# Side-chain swaps in a minibinder for an integrase SAM-like domain protein

A phenylalanine stands out from a helix beside an exposed β-strand in our target, an integrase SAM-like N-terminal domain-containing protein from Chloroflexota. The starting 76-residue minibinder pairs its second strand with that strand, flanking it with a loop and a helix.

Target sequence: MLYHQVVRPNRKMQNEVFCFITALRGNLTPEAVEQYSQQAFEFAKQHKKTSRISTRATAIIAYPLIITESIPPDALKFITKKYKPSHWGSYEFPVVMELSTQKLHFRKSTPIWGAAYYGMIRKQATQYFGIK

Starting binder: MASDLLLKDGYERVTVEVDPSPDGTIERVHIIVSLDDADDALARAARRVGRRLARRLVREARRRNPRLRVERERAR

Folding the sequences together gives this model.
């Protein structure tokens, strides 16, 4: 067979999504965002289940969500601009929910690699954690 | 200062698994709510987000897979 086109109704990749939800009282720091996000992603790697049905790669998408009253400027700059974790075949995408403004904060830049997939990730984060 | 954000004391985990799909694709969403014992506005907001997400995922998954499995666990 020169080409076998399989029209699969969905993605060819298996995804395991981990949504971590916690709250932080007090002054949220860049270090706390980084530490929580890294610990959450490590947890996801340790608890990922292997599919017995498929030889396709399994991607981990981790959404470490921190709920806080108000996000300080340095933490805001960190999560939206400075924190750029990178993993092969997997995604670490921390989110801060700011209750005082009812806003979600997450990475605004898109890496050159996987640009289309980041549109889905941001949309999914907004759908999952958006207020209302 | 170290944060209450760490997964050190315990967590509640809800796993929504759509397995198997008609095409053999498996999708799993884990919802892990990690909170201390405080019951304040932030803690209540976190639990509400977790519950709302779980209900949304179950609703969406039932439209795709009538043999849906939902698993609920507590680590504490």
């Amino acid at each position: 067979m020169l080409y076998h086109q399989v029209v699969r109704p969905n993605r060819k990749m298996q995804n395991e999504v981990f949504c971590f939800i916690t709250a932080l009282r007090g002054n949220l720091t860049p270090e706390a965002v980084e530490q929580y996000s890294q610990q959450a992603f490590e947890f996801a790697k340790q608890h990922k289940k292997t599919s017995r049905i498929s030889t396709r790669a399994t991607a981990i998408i981790a959404y470490p969500l921190i709920i806080t009253e108000s996000i300080p400027p340095d933490a805001l700059k960190f999560i939206t601009k400075k924190y750029k974790p990178s993993h092969w075949g997997s995604y670490e995408f921390p989110v801060v929910m700011e209750l005082s403004t009812q806003k979600l904060h997450f990475r605004k830049s898109t890496p050159i690699w996987g640009a289309a997939y980041y549109g889905m990730i941001r949309k999914q984060a907004t759908q999952y954690f958006g207020i209302k | 200062m170290a944060s209450d954000l760490l997964l050190k004391d315990g967590y509640e985990r809800v796993t929504v698994e759509v397995d198997p799909s008609p095409d053999g694709t498996i999708e799993r969403v884990h919802i892990i709510v990690s909170l201390d014992d405080a019951d304040d506005a932030l803690a209540r907001a976190a639990r509400r987000v977790g519950r709302r997400l779980a209900r949304r995922l179950v609703r969406e998954a039932r439209r795709r897979n009538p043999r849906l499995r939902v698993e609920r666990e507590r680590a504490r």

Every structure here is predicted, and every binding verdict is computed from those models rather than measured. Each swap alters the current lead, the best binder so far, and is carried forward only if predicted binding improves.

## Round 1: Thr25Ile

Which direction does binding move with Thr25Ile?

Prediction: Nowhere; it stays flat. This loop threonine has no lasting target contact, and isoleucine only grazes target Met13 and Asn15. Binder Leu6 gains target Ala40, but the added hydrophobic surface probably remains too exposed to help.

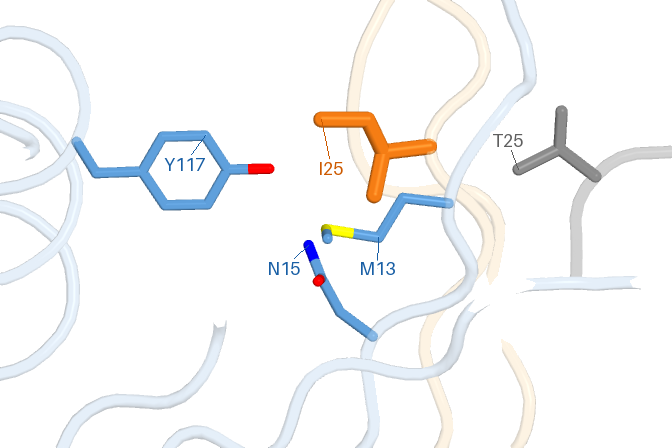
Thr25Ile, with the old binder overlaid on the new pose, the old side chain gray, the new one orange, and target Met13, Asn15 and Tyr117 blue. In every panel, a dashed line is a polar contact in that particular model; some don't hold up in repeat predictions, and the text doesn't count them.

## Round 2: Ala38Glu

Does Ala38Glu improve binding?

Prediction: No; it is neither better nor worse. The loop alanine brushes target Arg25, whereas glutamate forms a salt bridge with it as the pose shifts. Binder Asp36 and Asp40 already pair with that arginine, so another acid may be redundant.

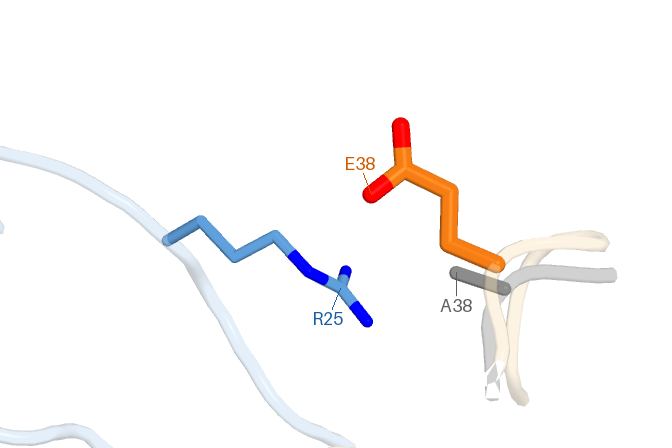
Ala38Glu beside target Arg25.

## Round 3: Leu5Arg

Would Leu5Arg be preferred over the current lead?

Prediction: No; neither is expected to bind better. The loop leucine rests against target Leu24, Ala32 and Tyr36, while arginine, in a shifted pose, merely skims target Gln39. Leucine's hydrophobic contacts here seem dispensable.

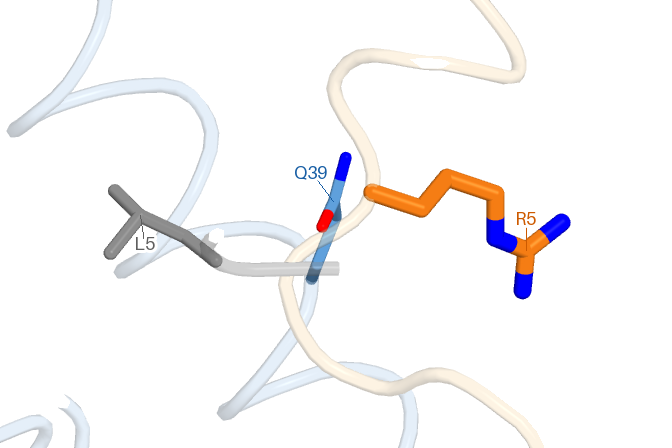
Leu5Arg near target Gln39, with the old binder overlaid.

## Round 4: Asp40Ser

Would Asp40Ser make a stronger or weaker candidate?

Prediction: Neither; it seems equivalent. Serine gives up this loop position's salt bridge to target Arg25. The pose shifts and binder Asp36 loses its bridge too, but binder Asp37 forms one, which may compensate.

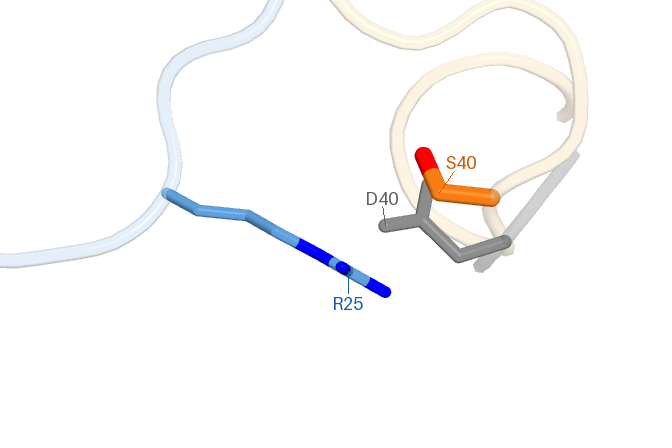
Asp40Ser beside target Arg25.

## Round 5: Arg64Gln

What verdict would you give Arg64Gln?

Prediction: Neutral; modelled binding is flat. Neither side chain holds a target contact from this helix position, which likely explains why removing the charge matters little.

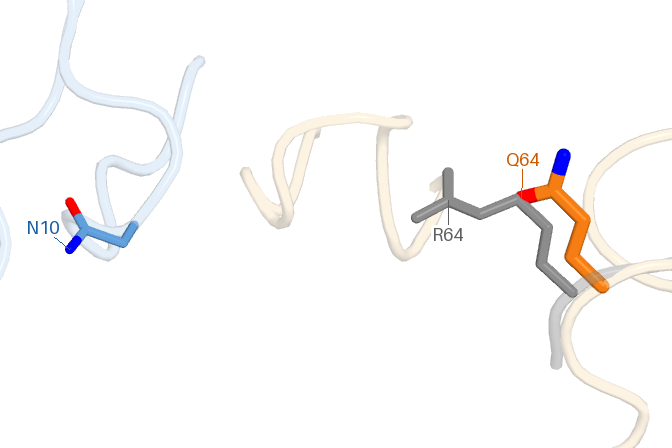
Arg64Gln with target Asn10.

## Round 6: Leu5Val

Which direction does binding move with Leu5Val?

Prediction: It stays level. The shorter valine loses leucine's contacts with target Leu24, Ala32 and Tyr36, and just reaches target Gln39 as the binder moves. As with arginine, leaving that patch carries no apparent cost.

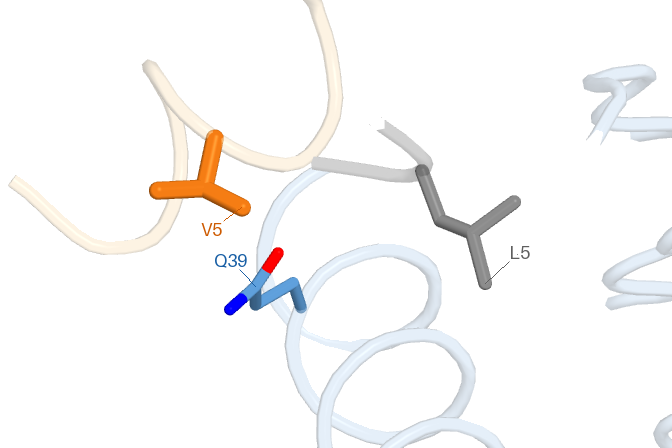
Leu5Val near target Gln39, with the old binder overlaid.

## Round 7: Glu27Asn

Does Glu27Asn represent an improvement?

Prediction: No; computed binding is about the same. On the second strand, glutamate grazes target Asn15, and asparagine grazes target Gln14 and Asn15. Binder Arg28 gains a salt bridge to target Glu16, perhaps offsetting packing lost by binder Leu5, Tyr11 and Val49.

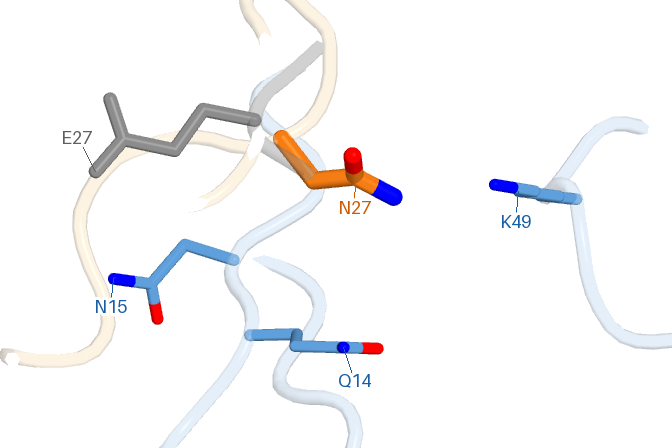
Glu27Asn with target Gln14, Asn15 and Lys49.

## Round 8: Leu5Ile

Would Leu5Ile be preferred over the current lead?

Prediction: Yes, it is expected to bind better, and it becomes the current lead. Isoleucine keeps only target Leu24 among leucine's partners. Elsewhere, binder Leu6, Ser34 and Val49 gain packing against target Ala40, Thr22 and Ile21 respectively, while binder Leu35 loses its contacts.

Isoleucine branches near the backbone like valine but retains leucine's size, a combination that may seat the surrounding interface better. Its own contacts do not explain the gain.

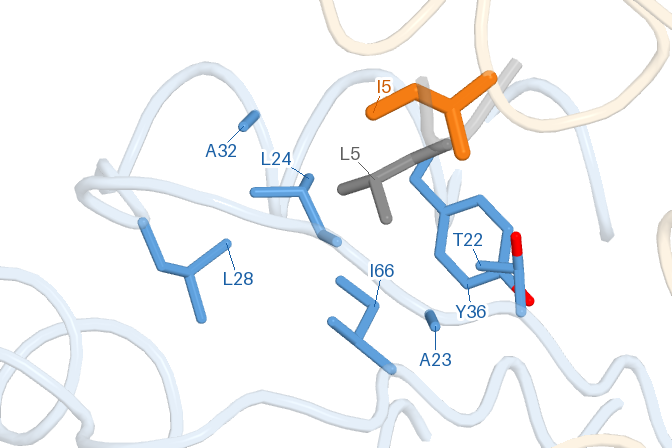
Leu5Ile among target residues including Leu24, Ala32 and Tyr36.

## Round 9: His30Trp

Would His30Trp make a stronger or weaker candidate?

Prediction: Weaker, it seems. In the paired strand, histidine hydrogen-bonds to target Glu16 and lies against target Phe18 and Lys49. Tryptophan preserves these contacts and the backbone pairing, and also reaches target His47. However, the pose shifts, parting binder Ile5 from target Leu24 and binder Tyr11 from target Phe43. The larger ring may fit locally at the expense of packing elsewhere.

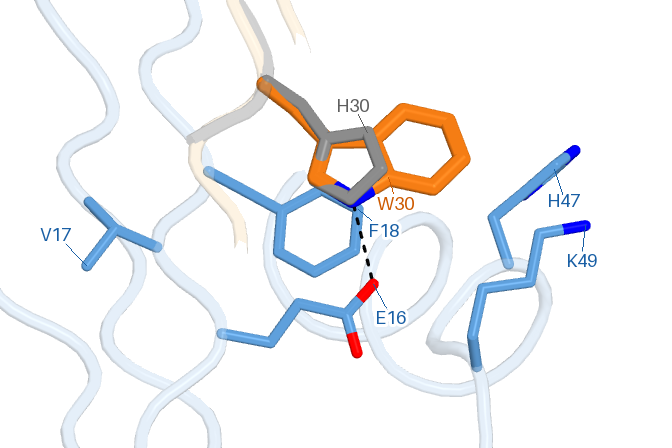
His30Trp with target Glu16, Phe18, His47 and Lys49.

## Round 10: Ser34Ile

What verdict would you give Ser34Ile?

Prediction: Neutral; modelled binding holds steady. Both residues close the paired strand with backbone bonding to target Ile21 and packing against target Thr22. Isoleucine loses serine's hydrogen bond to that threonine, possibly repaying it with nonpolar surface.

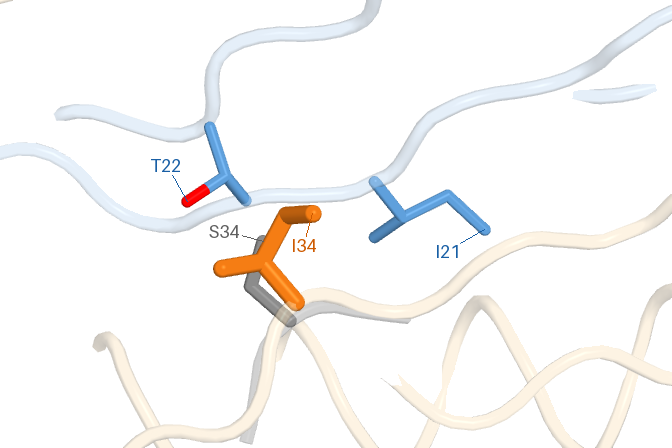
Ser34Ile beside target Ile21 and Thr22.

## Round 11: Arg56Leu

Which direction does binding move with Arg56Leu?

Prediction: Downward. This helix arginine lies along target Gln127 and hydrogen-bonds to its backbone. Leucine touches target Tyr128 instead, the pose shifts, and binder Leu6 loses target Phe20. The hydrogen bond, which leucine's side chain cannot supply, probably helps position the helix.

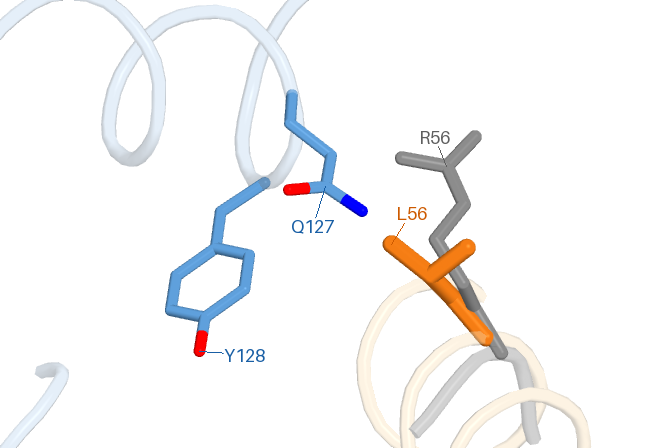
Arg56Leu beside target Gln127 and Tyr128.

## Round 12: Thr25Arg

Does Thr25Arg improve binding?

Prediction: No; it neither helps nor hurts. Unlike threonine, the long arginine reaches from the loop to target Gln14, while binder Ile5 loses target Leu24. Together with the isoleucine result, this suggests that extra contact here is worth little.

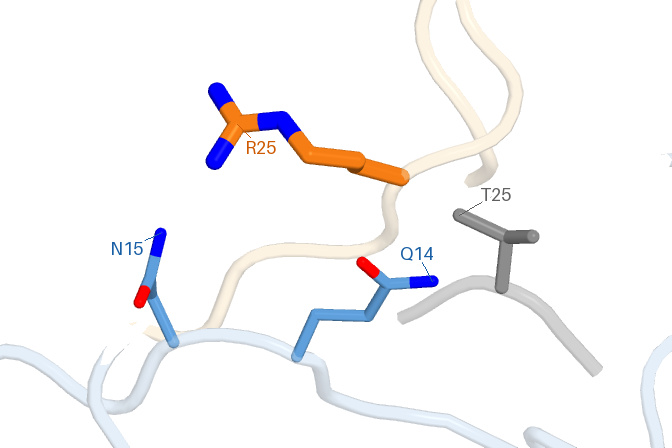
Thr25Arg near target Gln14 and Asn15, with the old binder overlaid.

## Round 13: Val29Leu

Would Val29Leu be preferred over the current lead?

Prediction: No; neither has a computed advantage. Both side chains sit against target Val17 from the paired strand, and leucine's extra carbon finds no new partner.

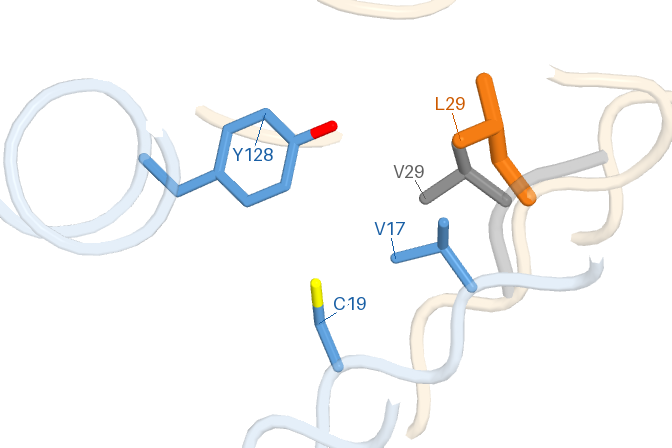
Val29Leu with target Val17, Cys19 and Tyr128.

## Round 14: Asp23Leu

Would Asp23Leu make a stronger or weaker candidate?

Prediction: Apparently weaker. The pose shifts, but neither residue steadily touches the target in this comparison, so contacts do not explain the result. Aspartate often stabilizes turns, and leucine might alter this loop's shape.

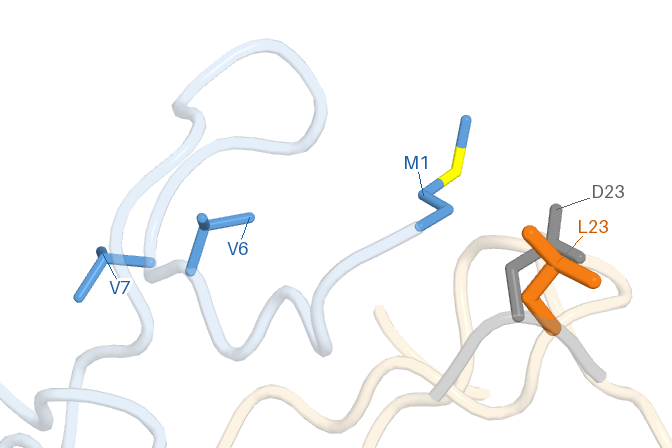
Asp23Leu with target Met1, Val6 and Val7.

## Round 15: Leu6Val

What verdict would you give Leu6Val?

Prediction: Unfavourable; modelled binding goes down. The loop leucine nestles among target Phe20, Tyr36, Gln39 and Ala40. Valine retains only Gln39 in a shifted pose, and is probably too short to fill this largely hydrophobic pocket.

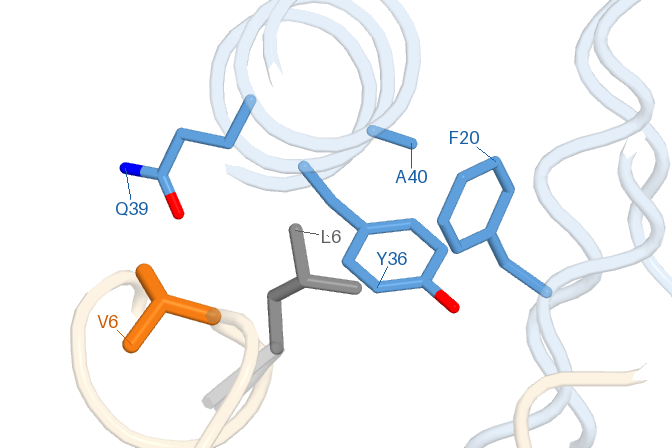
Leu6Val among target Phe20, Tyr36, Gln39 and Ala40.

## Round 16: Gly24Asn

Which direction does binding move with Gly24Asn?

Prediction: It falls. The loop glycine skims target Gln14, whereas asparagine rests against target Arg11. The binder moves, separating its Tyr11 from target Phe43 and its Val49 from target Ile21. Glycine may permit a backbone bend that asparagine adopts less readily.

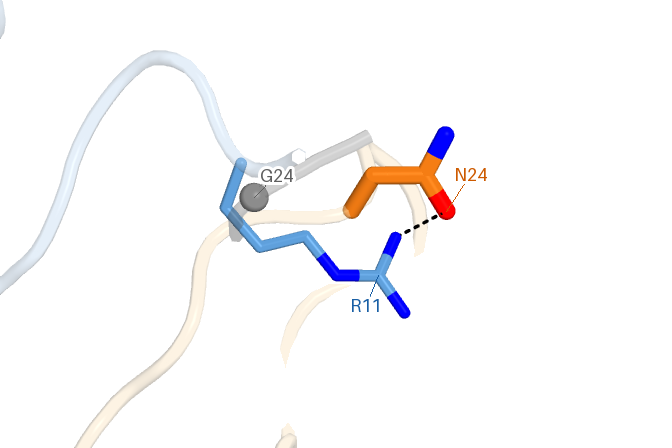
Gly24Asn near target Arg11, with the old binder overlaid.

## Round 17: Leu6Tyr

Does Leu6Tyr represent an improvement?

Prediction: No, a regression. Tyrosine keeps target Tyr36 and Gln39 but loses Phe20 and Ala40, although binder Leu7 picks up that phenylalanine. Since both smaller and larger replacements fare worse, the pocket seems to suit leucine's shape.

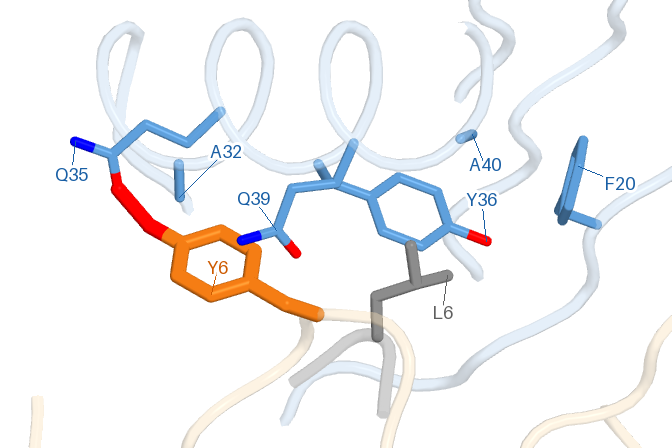
Leu6Tyr with target Phe20, Tyr36, Gln39 and Ala40.

## Round 18: Leu7Phe

Would Leu7Phe be preferred over the current lead?

Prediction: Yes, it is expected to bind better, and it joins Ile5 in the current lead. Both loop residues press against target Phe43, but an aromatic ring may meet that ring over a broader surface.

Elsewhere, binder Ala2 gains a backbone hydrogen bond to target Gln39 and binder Glu27 settles against target Arg8, while binder Arg28 loses backbone pairing with target Asn15. Some of the benefit may therefore be indirect.

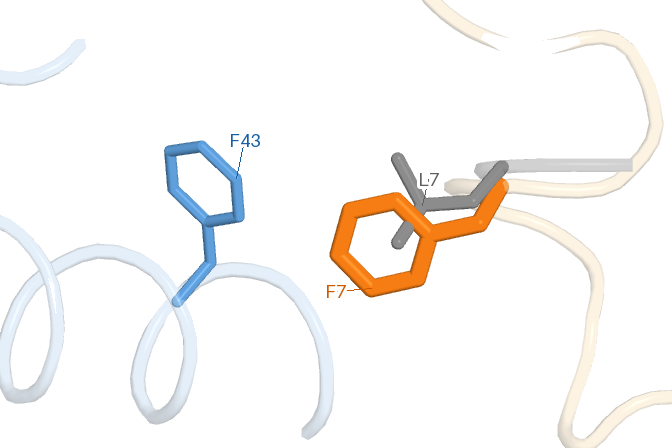
Leu7Phe beside target Phe43.

## Round 19: Ala41Arg

Would Ala41Arg make a stronger or weaker candidate?

Prediction: Weaker, it appears. The helix alanine hardly meets target Leu99, while arginine leans on it and forms a salt bridge with target Glu69. Yet binder Thr25 and Glu27 lose their contacts with target Arg8, including a salt bridge, and those losses may outweigh the local gain.

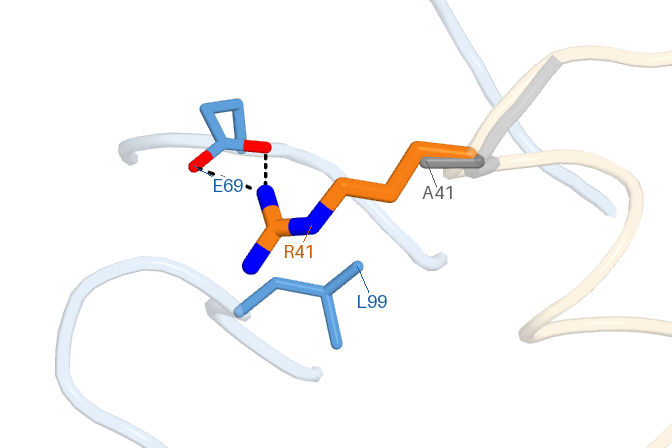
Ala41Arg beside target Glu69 and Leu99.

## The resulting design

The best design carries Leu5Ile and Leu7Phe. It is predicted to bind far better than the start, with a confidently modelled interface.

Final binder: MASDILFKDGYERVTVEVDPSPDGTIERVHIIVSLDDADDALARAARRVGRRLARRLVREARRRNPRLRVERERAR

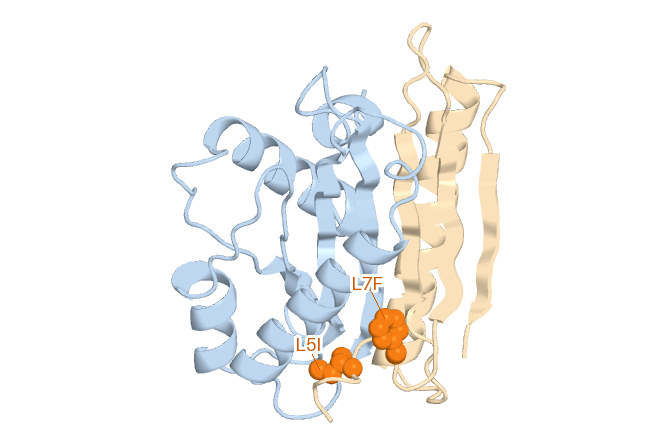
The final complex, with the target pale blue, the binder pale orange, and the side chains changed by Leu5Ile and Leu7Phe as orange spheres.

## What this target wants

The predictions favour a binder strand whose residues 28, 30, 32 and 34 pair through the backbone with target Val17, Cys19 and Ile21. Beside it, they favour a closely fitted hydrophobic loop: isoleucine at 5 against target Leu24 and Tyr36, leucine at 6 between target Phe20 and Ala40, and phenylalanine at 7 against target Phe43.

On the binder helix, arginine at 56 is preferred to leucine, probably for its hydrogen bond to target Gln127. Binder Leu42, Val49, Leu53 and Leu57 supply hydrophobic packing, though none is varied here. Acidic loop residues meet target Arg25, and adding another brings no predicted gain.

The models argue against valine or tyrosine at binder position 6, tryptophan at 30, arginine at 41, and replacing the loop's Asp23 with leucine or Gly24 with asparagine. Above all, they favour swaps that suit the whole interface, since a new local contact can come with losses elsewhere.